# Designing a minibinder for a DUF2268 protein

The target is a DUF2268 domain-containing protein from Megamonas hypermegale.

Target sequence: MKIFRLKLALNIELINLSIKYNTNLPKLVLGKKEGPYIGHYDYLNHVILLDPNKLHGQKEFFNALHHEFRHHWQWTHRHKDYMWWMDHYDELYKELYWFAPIEIDARLFASNKESYNGEVFDILPIEKVEQAYQQGFLMDACKSLADVLAQNY

Starting binder sequence: MEKEYELRLFRRLLRLIRRMRDRRNEEDLERIESIFREGLEEFAEDIGDDPDELLAEVVEAVEEEEE

Structure prediction before any mutation:
Amino acid sequence: MKIFRLKLALNIELINLSIKYNTNLPKLVLGKKEGPYIGHYDYLNHVILLDPNKLHGQKEFFNALHHEFRHHWQWTHRHKDYMWWMDHYDELYKELYWFAPIEIDARLFASNKESYNGEVFDILPIEKVEQAYQQGFLMDACKSLADVLAQNY
Amino acid sequence: MEKEYELRLFRRLLRLIRRMRDRRNEEDLERIESIFREGLEEFAEDIGDDPDELLAEVVEAVEEEEE
Repeated sequence: MKIFRLKLALNIELINLSIKYNTNLPKLVLGKKEGPYIGHYDYLNHVILLDPNKLHGQKEFFNALHHEFRHHWQWTHRHKDYMWWMDHYDELYKELYWFAPIEIDARLFASNKESYNGEVFDILPIEKVEQAYQQGFLMDACKSLADVLAQNY
Repeated sequence: MEKEYELRLFRRLLRLIRRMRDRRNEEDLERIESIFREGLEEFAEDIGDDPDELLAEVVEAVEEEEE
């Protein structure tokens, strides 16, 4: 598939997502990304970057787009939750990455879309995240969240 | 068959633009219209066709569906 056709299809999907989930339209960039991740959401500039060298076929591109769009949705509609993790990125995110609630939410959205109800932020809201952090059991809380959701998804 | 696939994408995008004119901030709408226009111009160049004729074809098809 020509890169032009792929970019057009992804932009159409992104526009549809922004309408459906009531967000401003983030920018899509297809370009090389340093590091281990196949995509990135830049919350300062509202850019979704997907690396065409790390993604193979339309399905992977759409799944990556949905994952990164979900972070834009989190920034828009669950702003306190999203920014808490960004503010603690260097300290916690590297160790907790797979179990961070914002990443669990994004993975479930990408793989389940409309059938996923977004309950991550209901089960472990920001107030409980902060409490668990202060009390020293945040990792356990995040893993428990992941276990509960794995039973349903 | 390549041409028909791209024409479907442009028709979908034009329908989105028309639905959004009353619902979107001007900056987002302008960006979406730019995606449409620049994409159409690139497609016309790729297939050696006139972008104005392709635009007319896309617009006509979408207007027929809106009855």

Every structure and every effect on binding described here is computed rather than measured.

## The two helices and their connecting loop

Problem: Classify the predicted effect on binding of aspartate in place of the binder's Glu6, together with valine in place of Leu16, as increased, decreased, or unchanged.

Solution: Unchanged. Both mutations shorten side chains on the first helix. Aspartate keeps the negative charge and the salt bridge to the target's Arg5, while valine only grazes the target's Ile15 and Asn16, where leucine packs. The starting design remains the baseline, the design to beat.

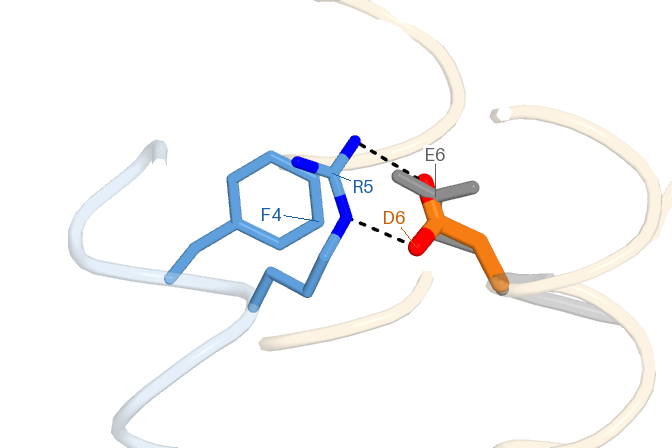
Aspartate (orange) in place of the binder's Glu6 (gray), with the target's Phe4 and Arg5 (blue). These views use one predicted model apiece and draw its polar contacts as dashes; the text goes by what most predictions agree on, which may be fewer bonds.

Problem: Does asparagine in place of the binder's Glu42 represent an improvement in predicted binding?

Solution: No; it is neither better nor worse. Either side chain rests against the target's Phe4 from the second helix, so this contact does not seem to need a charge.

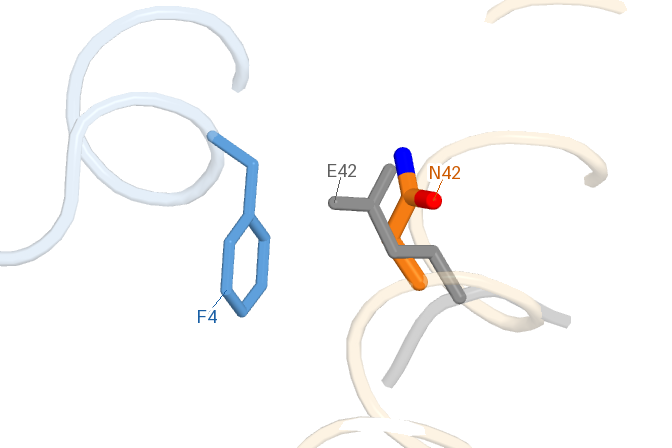
Asparagine in place of Glu42, with the target's Phe4.

Problem: Would glutamine in place of the binder's Arg24 help or hurt the modelled interaction?

Solution: Neither, really. Arginine reaches from the loop to form hydrogen bonds with the target's Ser18 and the backbone of Thr23. Glutamine makes no lasting contact, which suggests that those bonds add little overall.

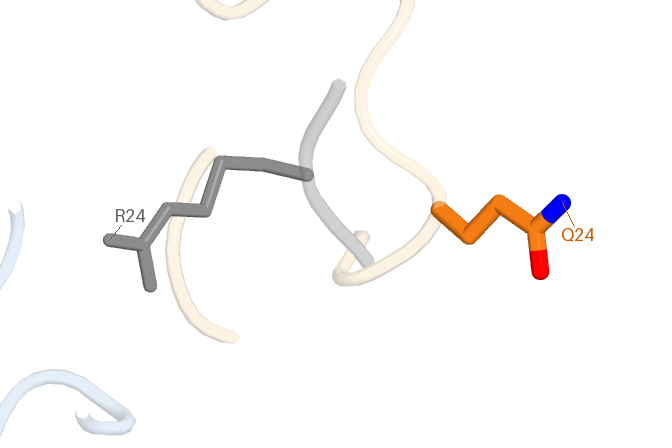
Glutamine in place of Arg24, with the old binder laid onto the new pose.

Problem: With asparagine in place of the binder's Glu2 and leucine in place of Phe43, is predicted binding increased, decreased, or unchanged?

Solution: Unchanged. Position 2 gives up only a faint contact with the target's Arg5. On the second helix, the smaller leucine merely brushes the target's Phe4, where phenylalanine packs. A new salt bridge from the binder's Asp46 to the target's Arg5 may compensate.

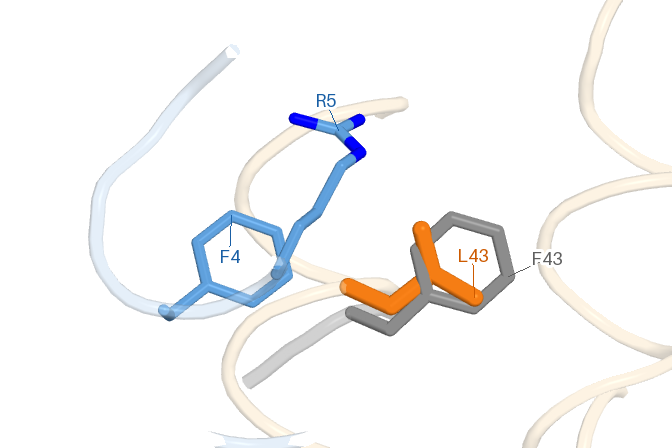
Leucine in place of Phe43, with the target's Phe4 and Arg5.

## Along the second helix

Problem: Does threonine in place of the binder's Asp28 improve computed binding?

Solution: No, it is a regression. Aspartate lies against Asn24 and Leu25 in a target loop and forms a hydrogen bond with the Leu25 backbone. Threonine hardly reaches Leu25, and the binder's nearby Met20 and Arg24 also lose contacts. A neutral, branched side chain seems a poor match for this loop.

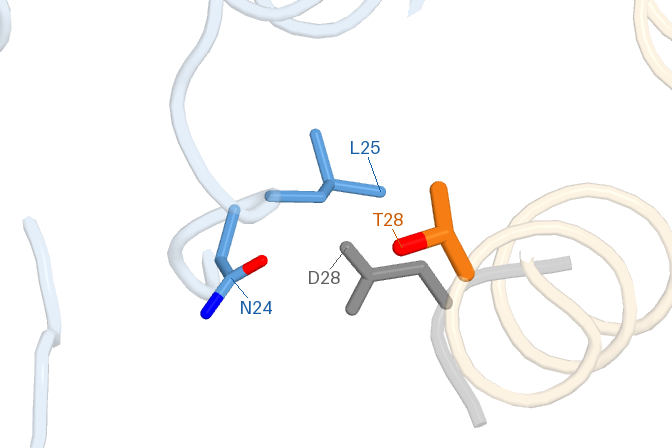
Threonine in place of Asp28, with the target's Asn24 and Leu25.

Problem: Would tryptophan in place of the binder's Ile32 be expected to help or hurt the interaction?

Solution: Neither, really. Isoleucine sits against the target's Ile15 and Leu25; the large ring keeps Ile15 and exchanges Leu25 for Ile19. Meanwhile, the binder's Met20 loses touch with Ile15. The extra bulk appears to redistribute hydrophobic packing without improving it.

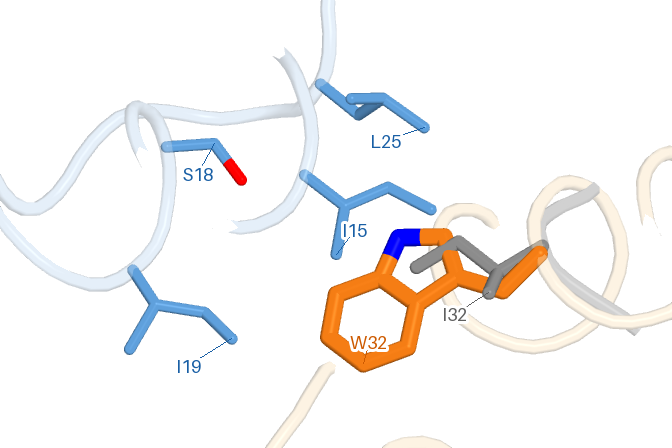
Tryptophan in place of Ile32, with the target's Ile15, Ser18, Ile19 and Leu25.

Problem: Classify predicted binding with alanine in place of the binder's Glu42 as increased, decreased, or unchanged.

Solution: Unchanged. Even a lone methyl group maintains the contact with the target's Phe4. Together with the asparagine round, this suggests that neither length nor charge matters much here.

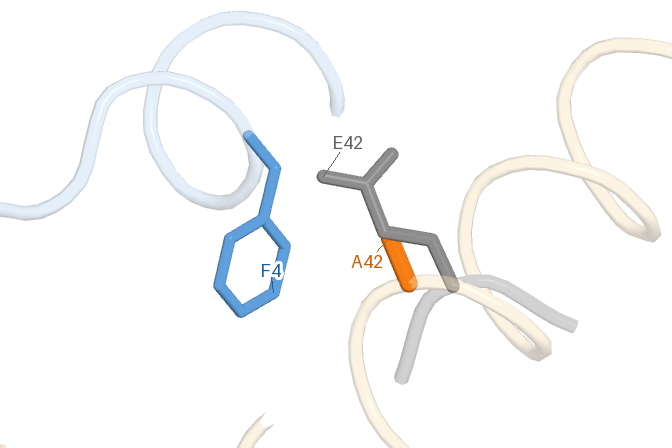
Alanine in place of Glu42, with the target's Phe4.

Problem: Is lysine in place of the binder's Arg31 an improvement in modelled binding?

Solution: Yes, an improvement, and Lys31 enters the baseline. Both residues form a hydrogen bond with the backbone of the target's Leu25, but only arginine also presses against the target's Lys27. Lysine may benefit from keeping the bond while avoiding a close approach between positive side chains.

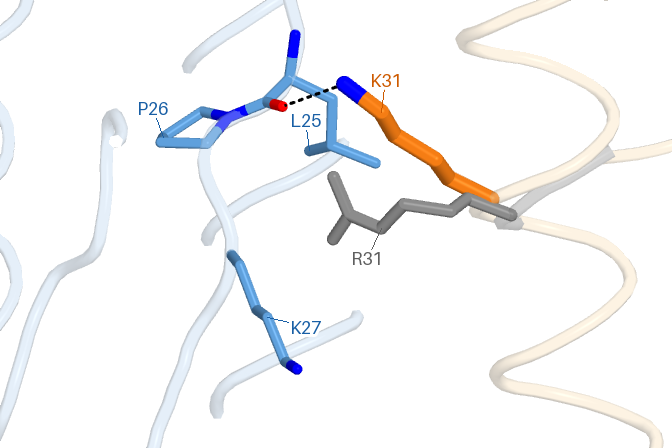
Lysine in place of Arg31, with the target's Leu25, Pro26 and Lys27.

Problem: Would glutamate in place of the binder's Asp46 help or hurt the predicted interaction?

Solution: Neither, really. The longer acid touches the target's Met1 and moves its salt bridge from the target's Lys2 to Arg5. Swapping one positive partner for another looks like an even trade, and the baseline keeps Asp46 this round.

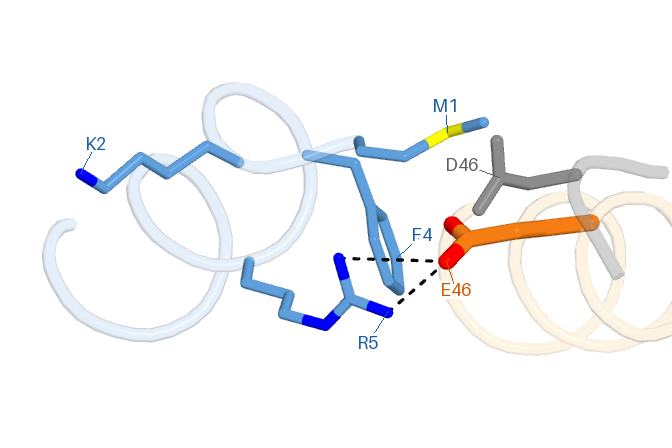
Glutamate in place of Asp46, with the target's Met1, Lys2, Phe4 and Arg5.

## The first helix and the target's N-terminal region

Problem: With tyrosine in place of the binder's Leu16, is computed binding increased, decreased, or unchanged?

Solution: Unchanged. In this baseline, leucine only skims the target's Ile12, Ile15 and Asn16, whereas tyrosine settles against Ile15 and Ile19. However, the binder's Tyr5, Phe10 and Leu13 each lose a contact, so better packing at one point on the helix may be offset along its length.

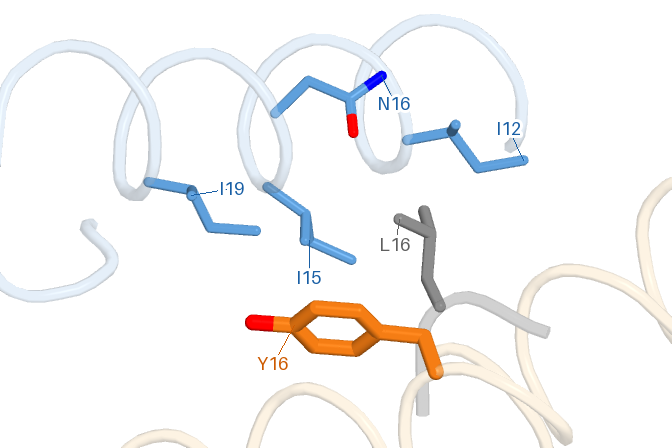
Tyrosine in place of Leu16, with the target's Ile12, Ile15, Asn16 and Ile19.

Problem: Does methionine in place of the binder's Leu13 represent an improvement in predicted binding?

Solution: No, a regression. Both residues meet the target's Ile12, so that contact alone does not explain the result. Elsewhere, the binder's Phe10 and Met20 come away from the target's Phe4 and Ile15, respectively. Branched leucine may seat the helix better than flexible methionine does.

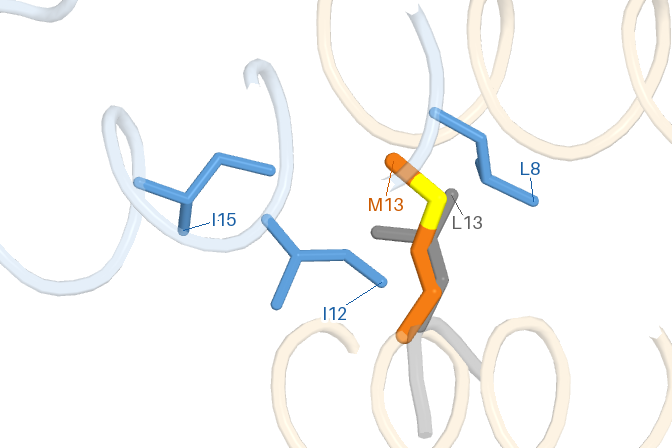
Methionine in place of Leu13, with the target's Leu8, Ile12 and Ile15.

Problem: Would aspartate in place of the binder's Arg8, combined with glutamate in place of Asp46, help or hurt the modelled interaction?

Solution: Help, and both mutations join the baseline. Glu46 now forms salt bridges with the target's Lys2 and Arg5, where aspartate pairs only with Lys2. Position 8 has no stable contact with the target before or after.

Since Glu46 alone makes no clear difference on the same baseline, the gain seems to need Asp8, by itself or in combination. Reversing that charge may make the binder more attractive to the target's positive N-terminal patch.

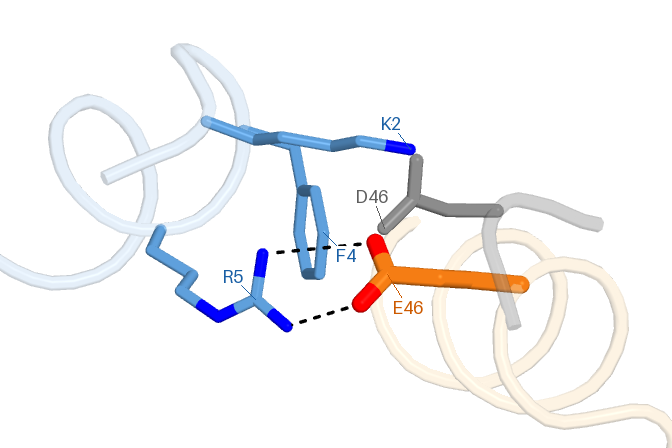
Glutamate in place of Asp46, with the target's Lys2, Phe4 and Arg5.

Problem: Classify predicted binding with threonine in place of the binder's Glu6 as increased, decreased, or unchanged.

Solution: Increased, so Thr6 is carried forward. The salt bridge to the target's Arg5 gives way to a hydrogen bond, and threonine nestles against the target's Phe4 as well as Arg5. Shortness alone may not be the reason, since aspartate brings no gain in the earlier paired round. Threonine's hydroxyl and methyl groups plausibly suit this partly polar, partly hydrophobic spot.

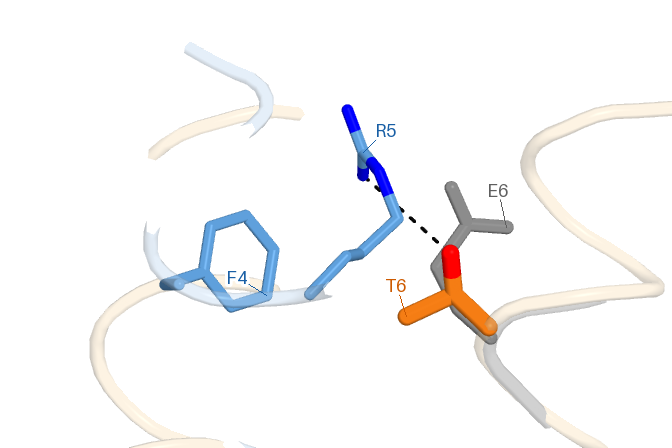
Threonine in place of Glu6, with the target's Phe4 and Arg5.

## The target's loop and helical face

Problem: Does asparagine in place of the binder's Asp28 improve computed binding?

Solution: No, it is a regression. Asparagine preserves the packing and backbone hydrogen bond with the target's Leu25 but loses the contact with Asn24, and the binder's Met20 and Arg24 again shed contacts. Because asparagine nearly matches aspartate in shape, and neutral threonine also does worse, the negative charge probably matters.

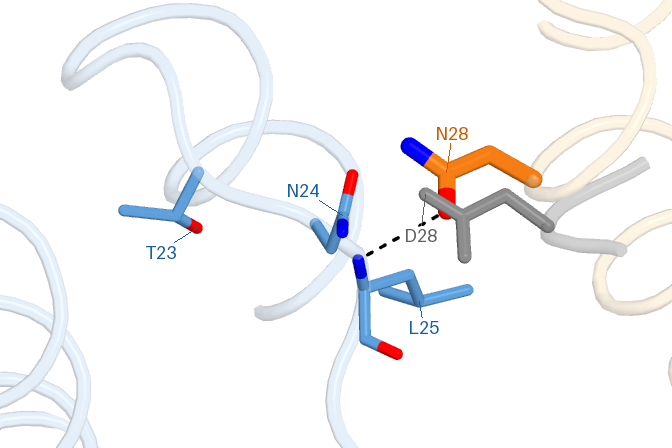
Asparagine in place of Asp28, with the target's Thr23, Asn24 and Leu25.

Problem: Would glutamate in place of the binder's Arg24 be expected to help or hurt the interaction?

Solution: Neither, really, and the baseline keeps arginine. As with glutamine, the hydrogen bonds to the target's Ser18 and Thr23 vanish at no evident cost. Water may satisfy these groups about as well as arginine does. Lost Arg24 bonds are therefore unlikely to explain the setbacks at position 28 by themselves.

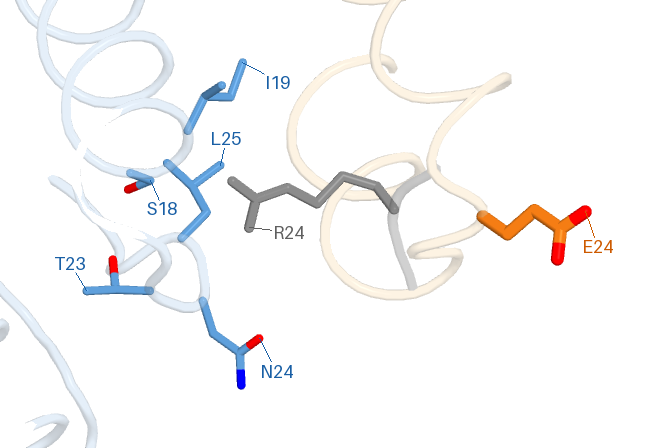
Glutamate in place of Arg24, with the target's Ser18, Ile19, Thr23, Asn24 and Leu25.

Problem: With leucine in place of the binder's Phe10, is predicted binding increased, decreased, or unchanged?

Solution: Increased, and Leu10 joins the baseline. Either residue leans from the first helix onto the target's Leu8, so the contacts do not explain the gain. The smaller aliphatic side chain may simply fit more comfortably than a rigid ring.

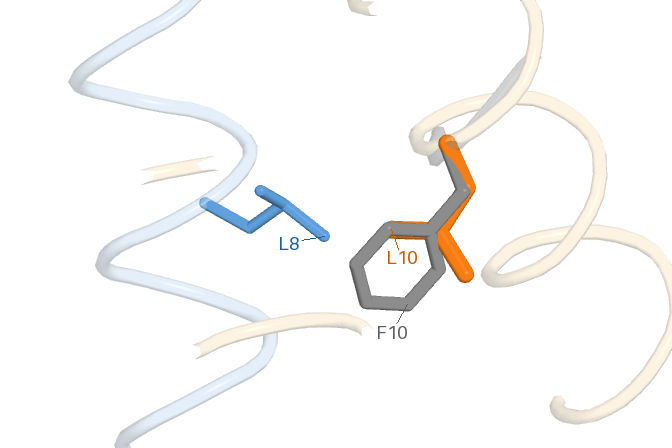
Leucine in place of Phe10, with the target's Leu8.

## The whole interface

The best design carries Thr6, Asp8, Leu10, Lys31 and Glu46. Its predicted binding is far better than that of the starting design, and its interface is modelled with confidence.

Final binder sequence: MEKEYTLDLLRRLLRLIRRMRDRRNEEDLEKIESIFREGLEEFAEEIGDDPDELLAEVVEAVEEEEE

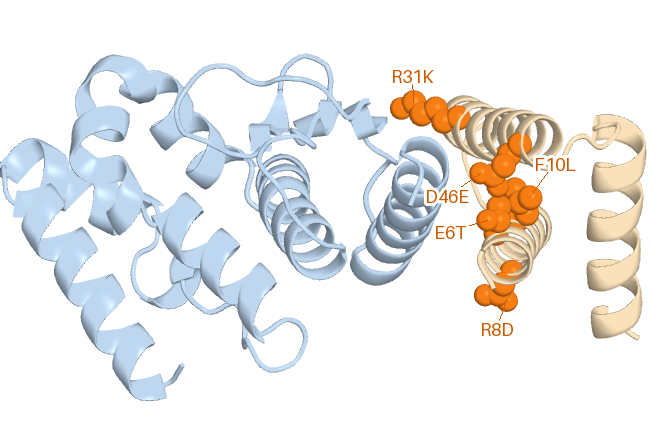
The final complex, with the target in pale blue, the binder in pale orange and the side chains that differ from the start as orange spheres.

The predictions favor an aliphatic surface against the target's Leu8, Ile12, Ile15 and Ile19, supplied by the binder's Leu9, Leu10, Leu13, Leu16, Met20 and Ile32. Leucine does better than phenylalanine at position 10 and better than methionine at position 13.

Near the target's N-terminus, they favor a small hydrogen-bonding threonine at binder position 6. They also favor glutamate at 46, reaching the target's Lys2 and Arg5, when aspartate at 8 accompanies it. At the target's loop, they favor the binder's Asp28 and Lys31, both bonded to the backbone of the target's Leu25.

Binder positions 24 and 42 tolerate every replacement tried, and large aromatics at 16 or 32 bring no predicted benefit. The changes to avoid, as modelled, are methionine at 13 and a neutral residue such as threonine or asparagine in place of Asp28.